The starting design is a nanobody directed at the bacterial DNA topology modulation protein FlaR, and it meets the target with all three CDR loops.

Target sequence: MKIQIIGYSGSGKSTLAKTLANHYNLPLLYLDAVNFYDNWQERTFEEKNAIVEKFLNDNPDGWVIDGNYSNIGKRRFEESDITIFLNYNRFYCYKMAKQRFKENKNKKRESCPCIETFDLGFRWWILYQSRTNKRRKKHIENLNKTKNIKLTFKNRKQLEKYLRKNNILN

Starting nanobody: QVQLVESGGGLVQAGGSLRLSCAASGFTFNNYVTYWYRQAPGKEREWVAAISGLLDVSEYADSVKGRFTISRDNAKNTVYLQMNSLKPEDTAVYYCYVRRSRDYWGQGTQVTVSA

Predicted structure:
């Protein structure tokens, strides 16, 4: 089973991706970790695409991929069986990102090779830059790219109810 | 060896109903998403419906939404497509499909809807 997770920054995509990968015993790829070397340098497009293509080739029976990068490893959209969209409120995402920063201060996260910051640029991204009509339409376009199963969650309660129904959460 | 076998096709008048079955051997449906596709003469194969074995969720093409229902029976390792309110444009060969390390297609079952 091949699961793709998209959504707004601060929605908890990487947490969901890890939960699903552990529950179903599936390989997991974080696209944020593909985007950067360990030293914060961004990989070239060719390097990023090669990493995703190798992951897809190595795991033909199933995977979980977390990330919005629609121009990298486009084959994952063709192969995905399930696309999950975390379409959460911008203020909720801001609150969760702020809480995550406080809880993980000076720590690296599994989903990112770098220590997370919560600077003004990132706050502006969560509240405004990622919330334009153009970017919203891009998320909807990516959700509908593939003839597959699509799940959209508007809030954490909907997601948790669904995960409990499927015995993924207790 | 993975095998998919469709059954339940036939001739039916417009407005009628049919239930297609896809029986699997060599794997269990509960670990995969199972798809129904159809192909009318001279047309490309088109997606009709999908069901997940793990997330208990299904999805439909717009042309069949509200008329067709996909379901599964894990005890029989079988996926069903209940087709109601059939129209002449639903006439096609219907295929069961699963993506694993490679694509697995059934042989197909003919559905013919007369006016």
């Amino acid at each position: 089973m091949k699961i793709q997770i998209i959504g707004y920054s601060g929605s908890g995509k990487s947490t969901l991706a890890k939960t699903l990968a552990n529950h179903y015993n599936l390989p997991l790829l974080y696209l944020d970790a593909v985007n950067f070397y360990d030293n914060w340098q961004e990989r070239t497009f060719e390097e990023k695409n090669a990493i995703v293509e190798k992951f897809l080739n190595d795991n033909p029976d199933g995977w979980v991929i977390d990330g919005n990068y629609s121009n990298i490893g486009k084959r994952r959209f063709e192969e995905s069986d399930i696309t999950i969209f975390l379409n959460y409120n911008r203020f909720y995402c801001y609150k969760m990102a702020k809480q995550r920063f406080k809880e993980n201060k000076n720590k690296k996260r599994e989903s990112c090779p770098c220590i997370e910051t919560f600077d003004l640029g990132f706050r502006w991204w969560i509240l405004y830059q990622s919330r334009t009509n153009k970017r919203r339409k891009k998320h909807i376009e990516n959700l509908n790219k593939t003839k597959n199963i699509k799940l959209t969650f508007k809030n954490r309660k909907q997601l948790e109810k669904y995960l409990r129904k499927n015995n993924i959460l207790n | 060896q993975v095998q998919l076998v469709e059954s339940g096709g036939g001739l039916v008048q417009a407005g009628g109903s049919l239930r297609l079955s896809c029986a699997a051997s060599g794997f269990t449906f509960n670990n995969y998403v199972t798809y129904w596709y159809r192909q009318a003469p001279g047309k490309e194969r088109e997606w009709v419906a999908a069901i997940s074995g793990l997330l208990d969720v299904s999805e439909y093409a717009d042309s069949v939404k509200g008329r067709f229902t996909i379901s599964r029976d894990n005890a029989k390792n079988t996926v069903y497509l209940q087709m109601n309110s059939l129209k002449p444009e639903d006439t096609a060969v219907y295929y069961c499909y699963v993506r694993r390390s490679r694509d697995y297609w059934g042989q197909g079952t003919q559905v013919t809807v007369s006016a």

Numbering is sequential along each chain and follows no antibody scheme. Binder Val33, Ala50, Val57 and Glu59 gather around target Ile149, while binder Leu55 rests against target Tyr24, Ile82 and Tyr162. Binder Tyr35 and Arg99 make polar contacts with target Asp81. All structures and binding effects here are computed estimates awaiting experimental confirmation. Each mutant is built on the best design so far, called the parent.

Relative to the starting design, the mutant combining asparagine 31 to arginine, aspartate 56 to isoleucine and arginine 99 to lysine is predicted to bind far better. Asn31 only grazes target Met1, whereas Arg31 hydrogen-bonds to the backbone of target Met1, Tyr24 and Asn25. Ile56 turns a marginal contact into packing against target Lys165 and Asn166, with backbone hydrogen bonds to Tyr162 and Asn166. Lys99 gives up the salt bridge to target Asp81 and bonds to the backbone of Glu78. Their separate contributions are unknown, and all three replacements carry forward.

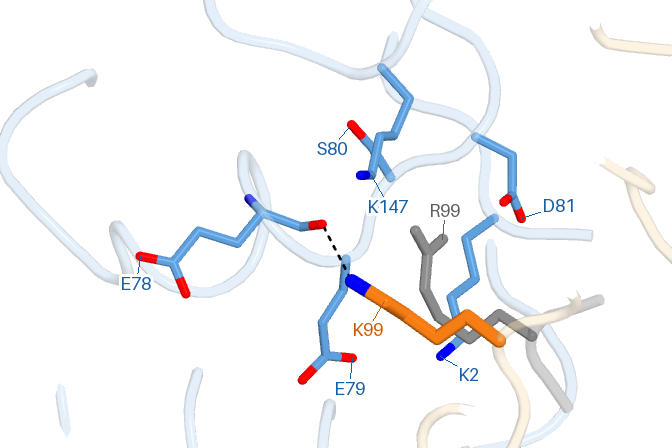
Arginine 99 to lysine near target Glu78, Glu79 and Asp81, with the old side chain gray, the new one orange and target residues blue. In every panel, a dashed line is a polar contact in that particular model; some don't hold up in repeat predictions, and the text doesn't count them.

For tyrosine 32 to serine, the model expects binding to rise. Tyr32 packs against and hydrogen-bonds to target Asp61, while serine has no lasting partner. Elsewhere, binder Leu55 regains target Ile82 and binder Trp47 leaves target Asn148. These contacts do not clearly explain the gain. Ser32 enters the parent.

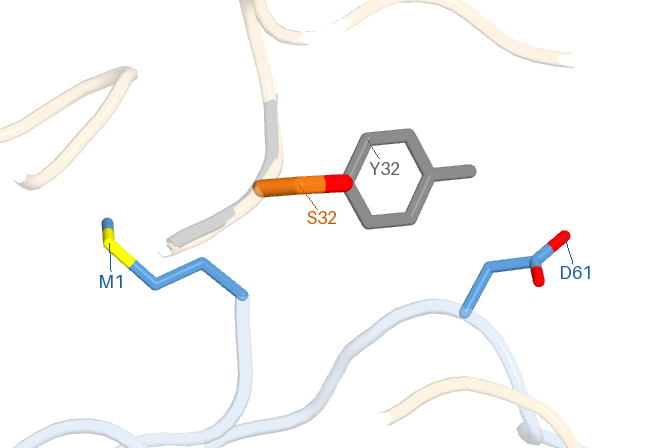
Tyrosine 32 to serine, with target Met1 and Asp61.

Once valine 33 to lysine is introduced, predicted affinity is far lower. Valine nestles among target Met1, Asp81, Ile82 and Ile149, and the mutant cannot be placed reliably. This largely nonpolar site probably lacks room for a long, charged side chain. The parent stands.

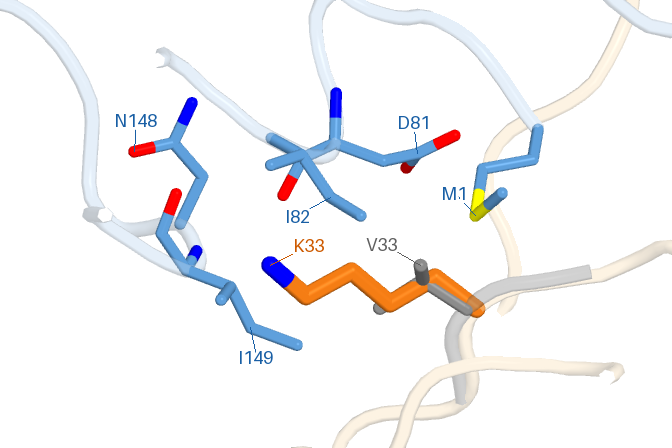
Valine 33 to lysine, overlaid on the parent's pose beside target Met1, Asp81, Ile82 and Ile149.

In the computational screen, serine 52 to arginine, glutamate 59 to isoleucine and arginine 100 to tyrosine are together predicted to weaken binding greatly. In the parent, Ser52 skims target Met1, Ile82 and Ile149, Glu59 bonds to the backbone of target Lys150, and Arg100 forms a salt bridge with target Asp61. Crowding by Arg52 is plausible, but there is no dependable bound structure to show it. None is kept.

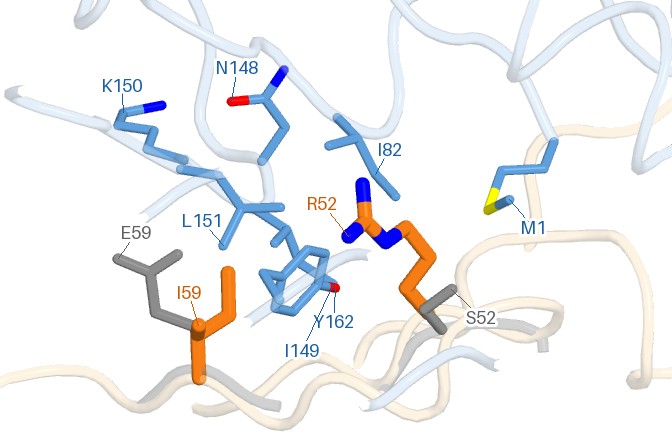
Glutamate 59 to isoleucine and serine 52 to arginine, overlaid on the parent's pose near target Ile82, Ile149 and Lys150.

If the binder acquires tyrosine 35 to leucine, leucine 55 to threonine and isoleucine 56 to leucine, the complex is expected to be much less stable. Its geometry is uncertain, but Leu35 cannot reproduce the tyrosine's hydrogen bond to target Asp81, and Thr55 offers less nonpolar surface to target Tyr24, Ile82 and Tyr162. Either could matter, and the parent is retained.

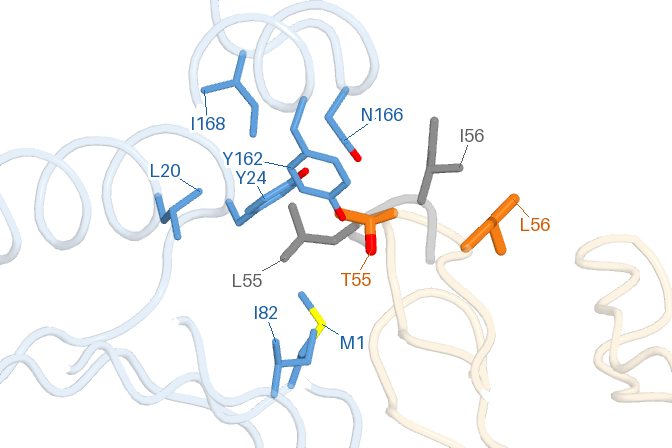
Leucine 55 to threonine and isoleucine 56 to leucine, overlaid on the parent's pose near target Tyr24, Tyr162 and Asn166.

Against the parent, the mutant with arginine 31 to lysine, leucine 55 to phenylalanine and glutamate 59 to alanine is predicted to bind far worse. Lys31 keeps the charge but loses the hydrogen bonds to target Met1, Tyr24 and Asn25, and Ala59 loses the bond to target Lys150. Phe55 leaves target Met1 and reaches Leu20 and Ile168. The lost bonds may outweigh any added packing, and the set is dropped.

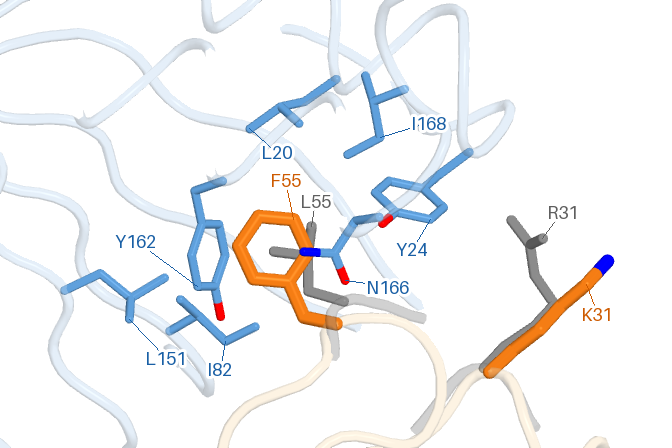
Leucine 55 to phenylalanine and arginine 31 to lysine, with target Leu20, Tyr24, Tyr162 and Ile168.

For leucine 55 to proline, binding is expected to fall sharply. Proline touches target Tyr162 and Asn166 but gives up Met1, Tyr24 and Ile82. Neighboring binder Leu54 also loses its packing, suggesting that proline distorts the loop as well as underfilling the site. Leu55 stays.

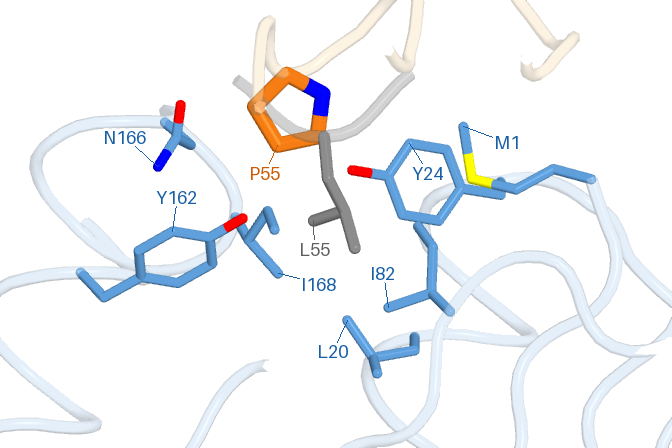
Leucine 55 to proline, among target Met1, Tyr24, Ile82 and Tyr162.

With valine 33 to isoleucine in place, computed affinity is much lower. Isoleucine adds only a methylene group, yet no convincing binding mode emerges. Together with the lysine result, this suggests that the space between target Met1, Asp81, Ile82 and Ile149 is tight even for a nonpolar residue. Val33 stays.

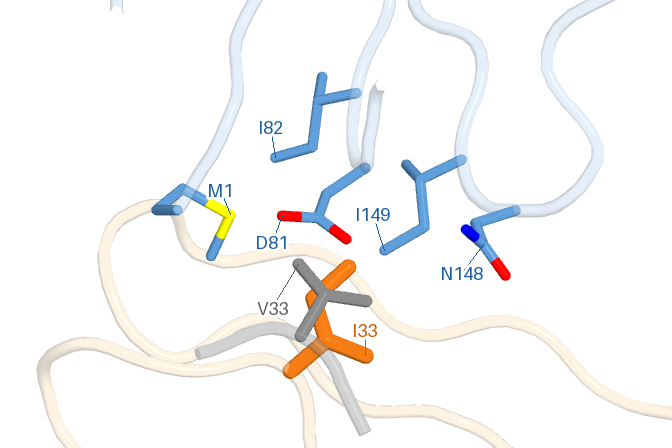
Valine 33 to isoleucine, among target Met1, Asp81, Ile82 and Ile149.

Screened together, arginine 31 to asparagine, tyrosine 35 to phenylalanine and leucine 55 to valine are predicted to weaken binding severely. They remove the arginine that reaches the target backbone, the hydroxyl that bonds to target Asp81 and some of the bulk facing target Tyr24. Without a reliable pose or single replacements, the effects cannot be separated. The parent is unchanged.

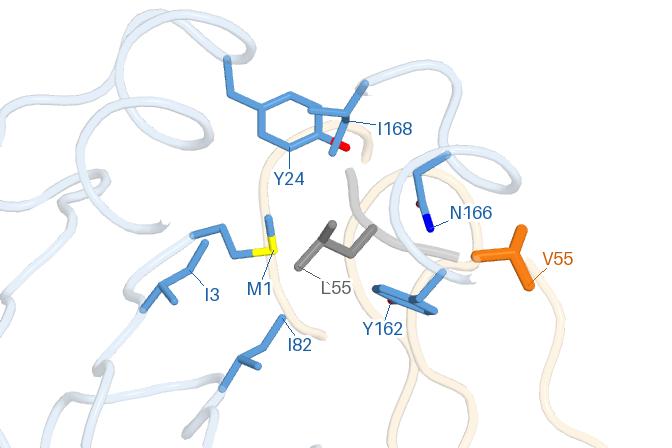
Leucine 55 to valine, overlaid on the parent's pose near target Tyr24, Ile82 and Tyr162.

Assuming the binder takes on isoleucine 56 to serine, valine 57 to isoleucine and arginine 100 to tyrosine, the modelled complex is less stable. Ser56 loses the packing against target Lys165 and Asn166 and the bond to Tyr162. Tyr100 trades the salt bridge with target Asp61 for a hydrogen bond, while Ile57 keeps valine's partners. The losses at position 56 are one plausible cause. The set is discarded.

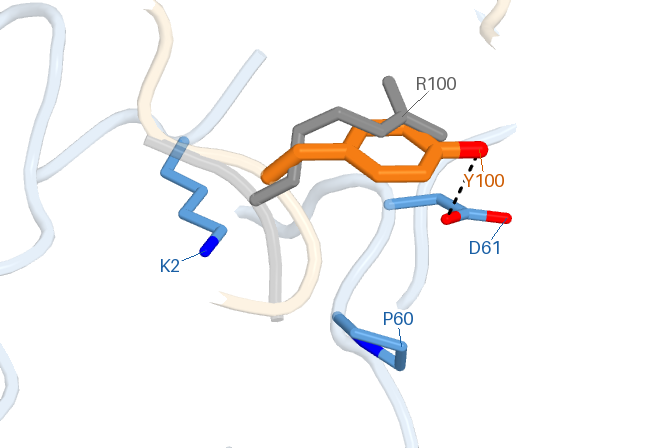
Arginine 100 to tyrosine, with target Lys2, Pro60 and Asp61.

Compared with the parent, the mutant carrying arginine 31 to asparagine, valine 33 to glutamate and serine 101 to tryptophan is predicted to bind far worse. No trustworthy arrangement is found. Glu33 would put a larger, negative side chain beside target Asp81, though losing the Arg31 hydrogen bonds or adding bulk against target Pro60 could also contribute. None carries forward.

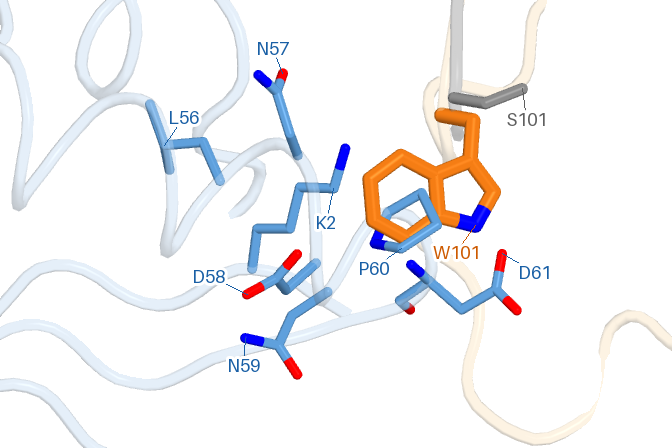
Serine 101 to tryptophan, overlaid on the parent's pose near target Lys2, Pro60 and Asp61.

For serine 32 to tyrosine, valine 57 to glutamine and arginine 100 to glycine, the model expects binding to rise. Tyr32 recovers its packing and hydrogen bond with target Asp61, and Gln57 lies against target Ile149 and Leu151 as valine does. Gly100 releases Asp61 but keeps its backbone bond to target Lys2. Since removing Tyr32 is favorable while Arg100 is present, the two may compete for Asp61, although no mutant isolates this effect. All three replacements enter the parent.

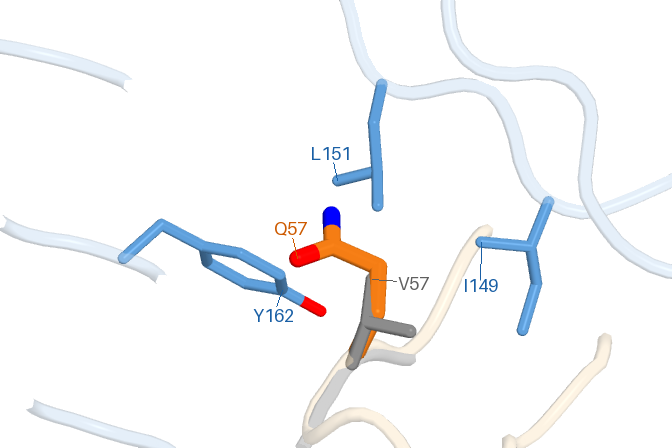
Valine 57 to glutamine, with target Ile149, Leu151 and Tyr162.

Once leucine 55 to arginine, isoleucine 56 to threonine and glutamate 59 to methionine are in the sequence, predicted affinity is far lower. The bound position is unresolved, but Arg55 would bring charge into the nonpolar site at target Tyr24, Ile82 and Tyr162. The other replacements could disturb packing against target Asn166 and Ile149. The parent stands.

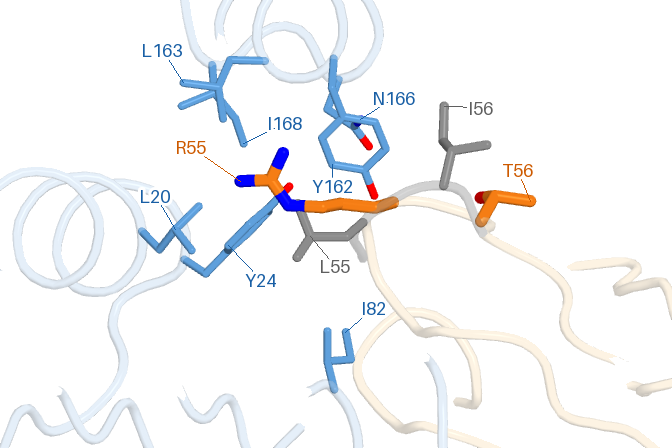
Leucine 55 to arginine and isoleucine 56 to threonine, overlaid on the parent's pose near target Tyr24, Ile82, Tyr162 and Asn166.

In the screen, isoleucine 56 to glutamine is predicted to weaken binding greatly. Glutamine keeps the backbone bond to target Asn166 but loses the packing there and the bond to Tyr162. Farther away, binder Gly100 loses its bond to target Lys2, and other contacts shift. The branched, nonpolar isoleucine may help seat the whole binder, and it is retained.

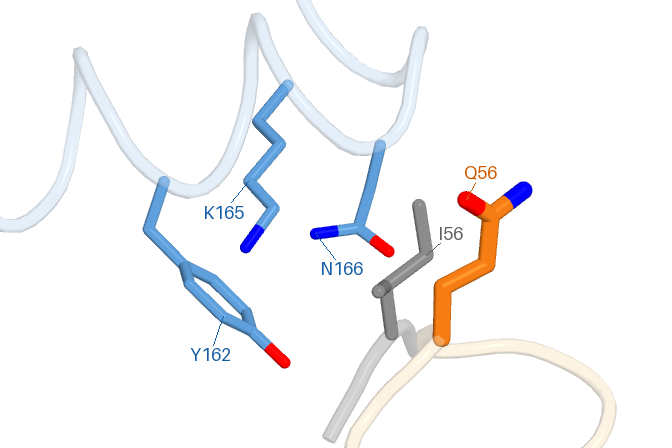
Isoleucine 56 to glutamine, with target Tyr162, Lys165 and Asn166.

If the binder acquires tyrosine 32 to serine, alanine 50 to leucine and isoleucine 56 to tyrosine, the complex is expected to be much less stable. No credible placement results. Ser32 would forfeit the tyrosine's hold on target Asp61, while Leu50 and Tyr56 might crowd target Ile149 and Asn166, respectively. None is adopted.

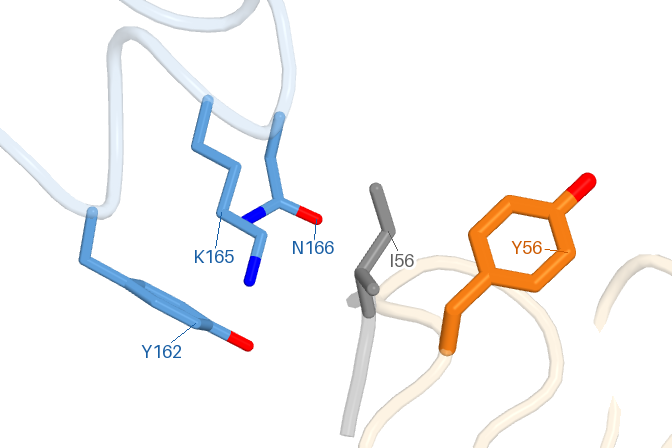
Isoleucine 56 to tyrosine, overlaid on the parent's pose near target Tyr162, Lys165 and Asn166.

The best design overall differs from the start by Arg31, Ile56, Gln57, Lys99 and Gly100. It is predicted to bind far better, with a confidently modelled interface.

Final nanobody: QVQLVESGGGLVQAGGSLRLSCAASGFTFNRYVTYWYRQAPGKEREWVAAISGLLIQSEYADSVKGRFTISRDNAKNTVYLQMNSLKPEDTAVYYCYVKGSRDYWGQGTQVTVSA

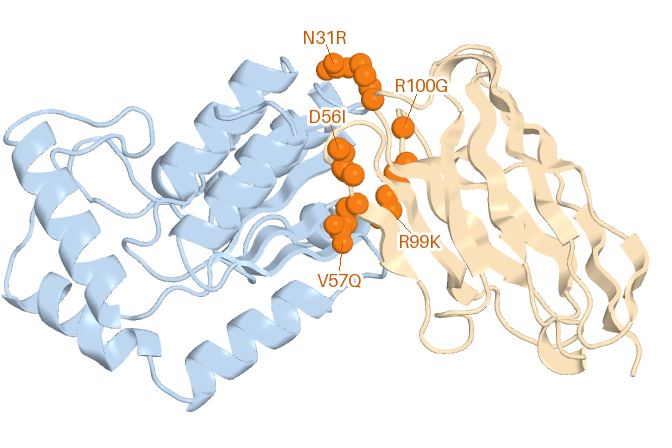
The final complex, with the target pale blue, the binder pale orange and side chains that differ from the start as orange spheres.

Against this target, the predictions favor a closely fitted nonpolar core: binder Val33 among target Met1, Ile82 and Ile149, binder Leu55 against target Tyr24, Ile82 and Tyr162, and binder Ile56 against target Asn166. Single replacements support each of these. Evidence from combined replacements also favors Arg31 reaching the target backbone, the Tyr35 hydroxyl bonding to target Asp81, and small residues at binder positions 50 and 52. Target Asp61 appears better served by either binder Tyr32 or Arg100 than by both. The predictions disfavor extra bulk or charge at position 33, proline at 55 and glutamine at 56, and every tested mutant that gives up Leu55 or Ile56 is computed to bind less well.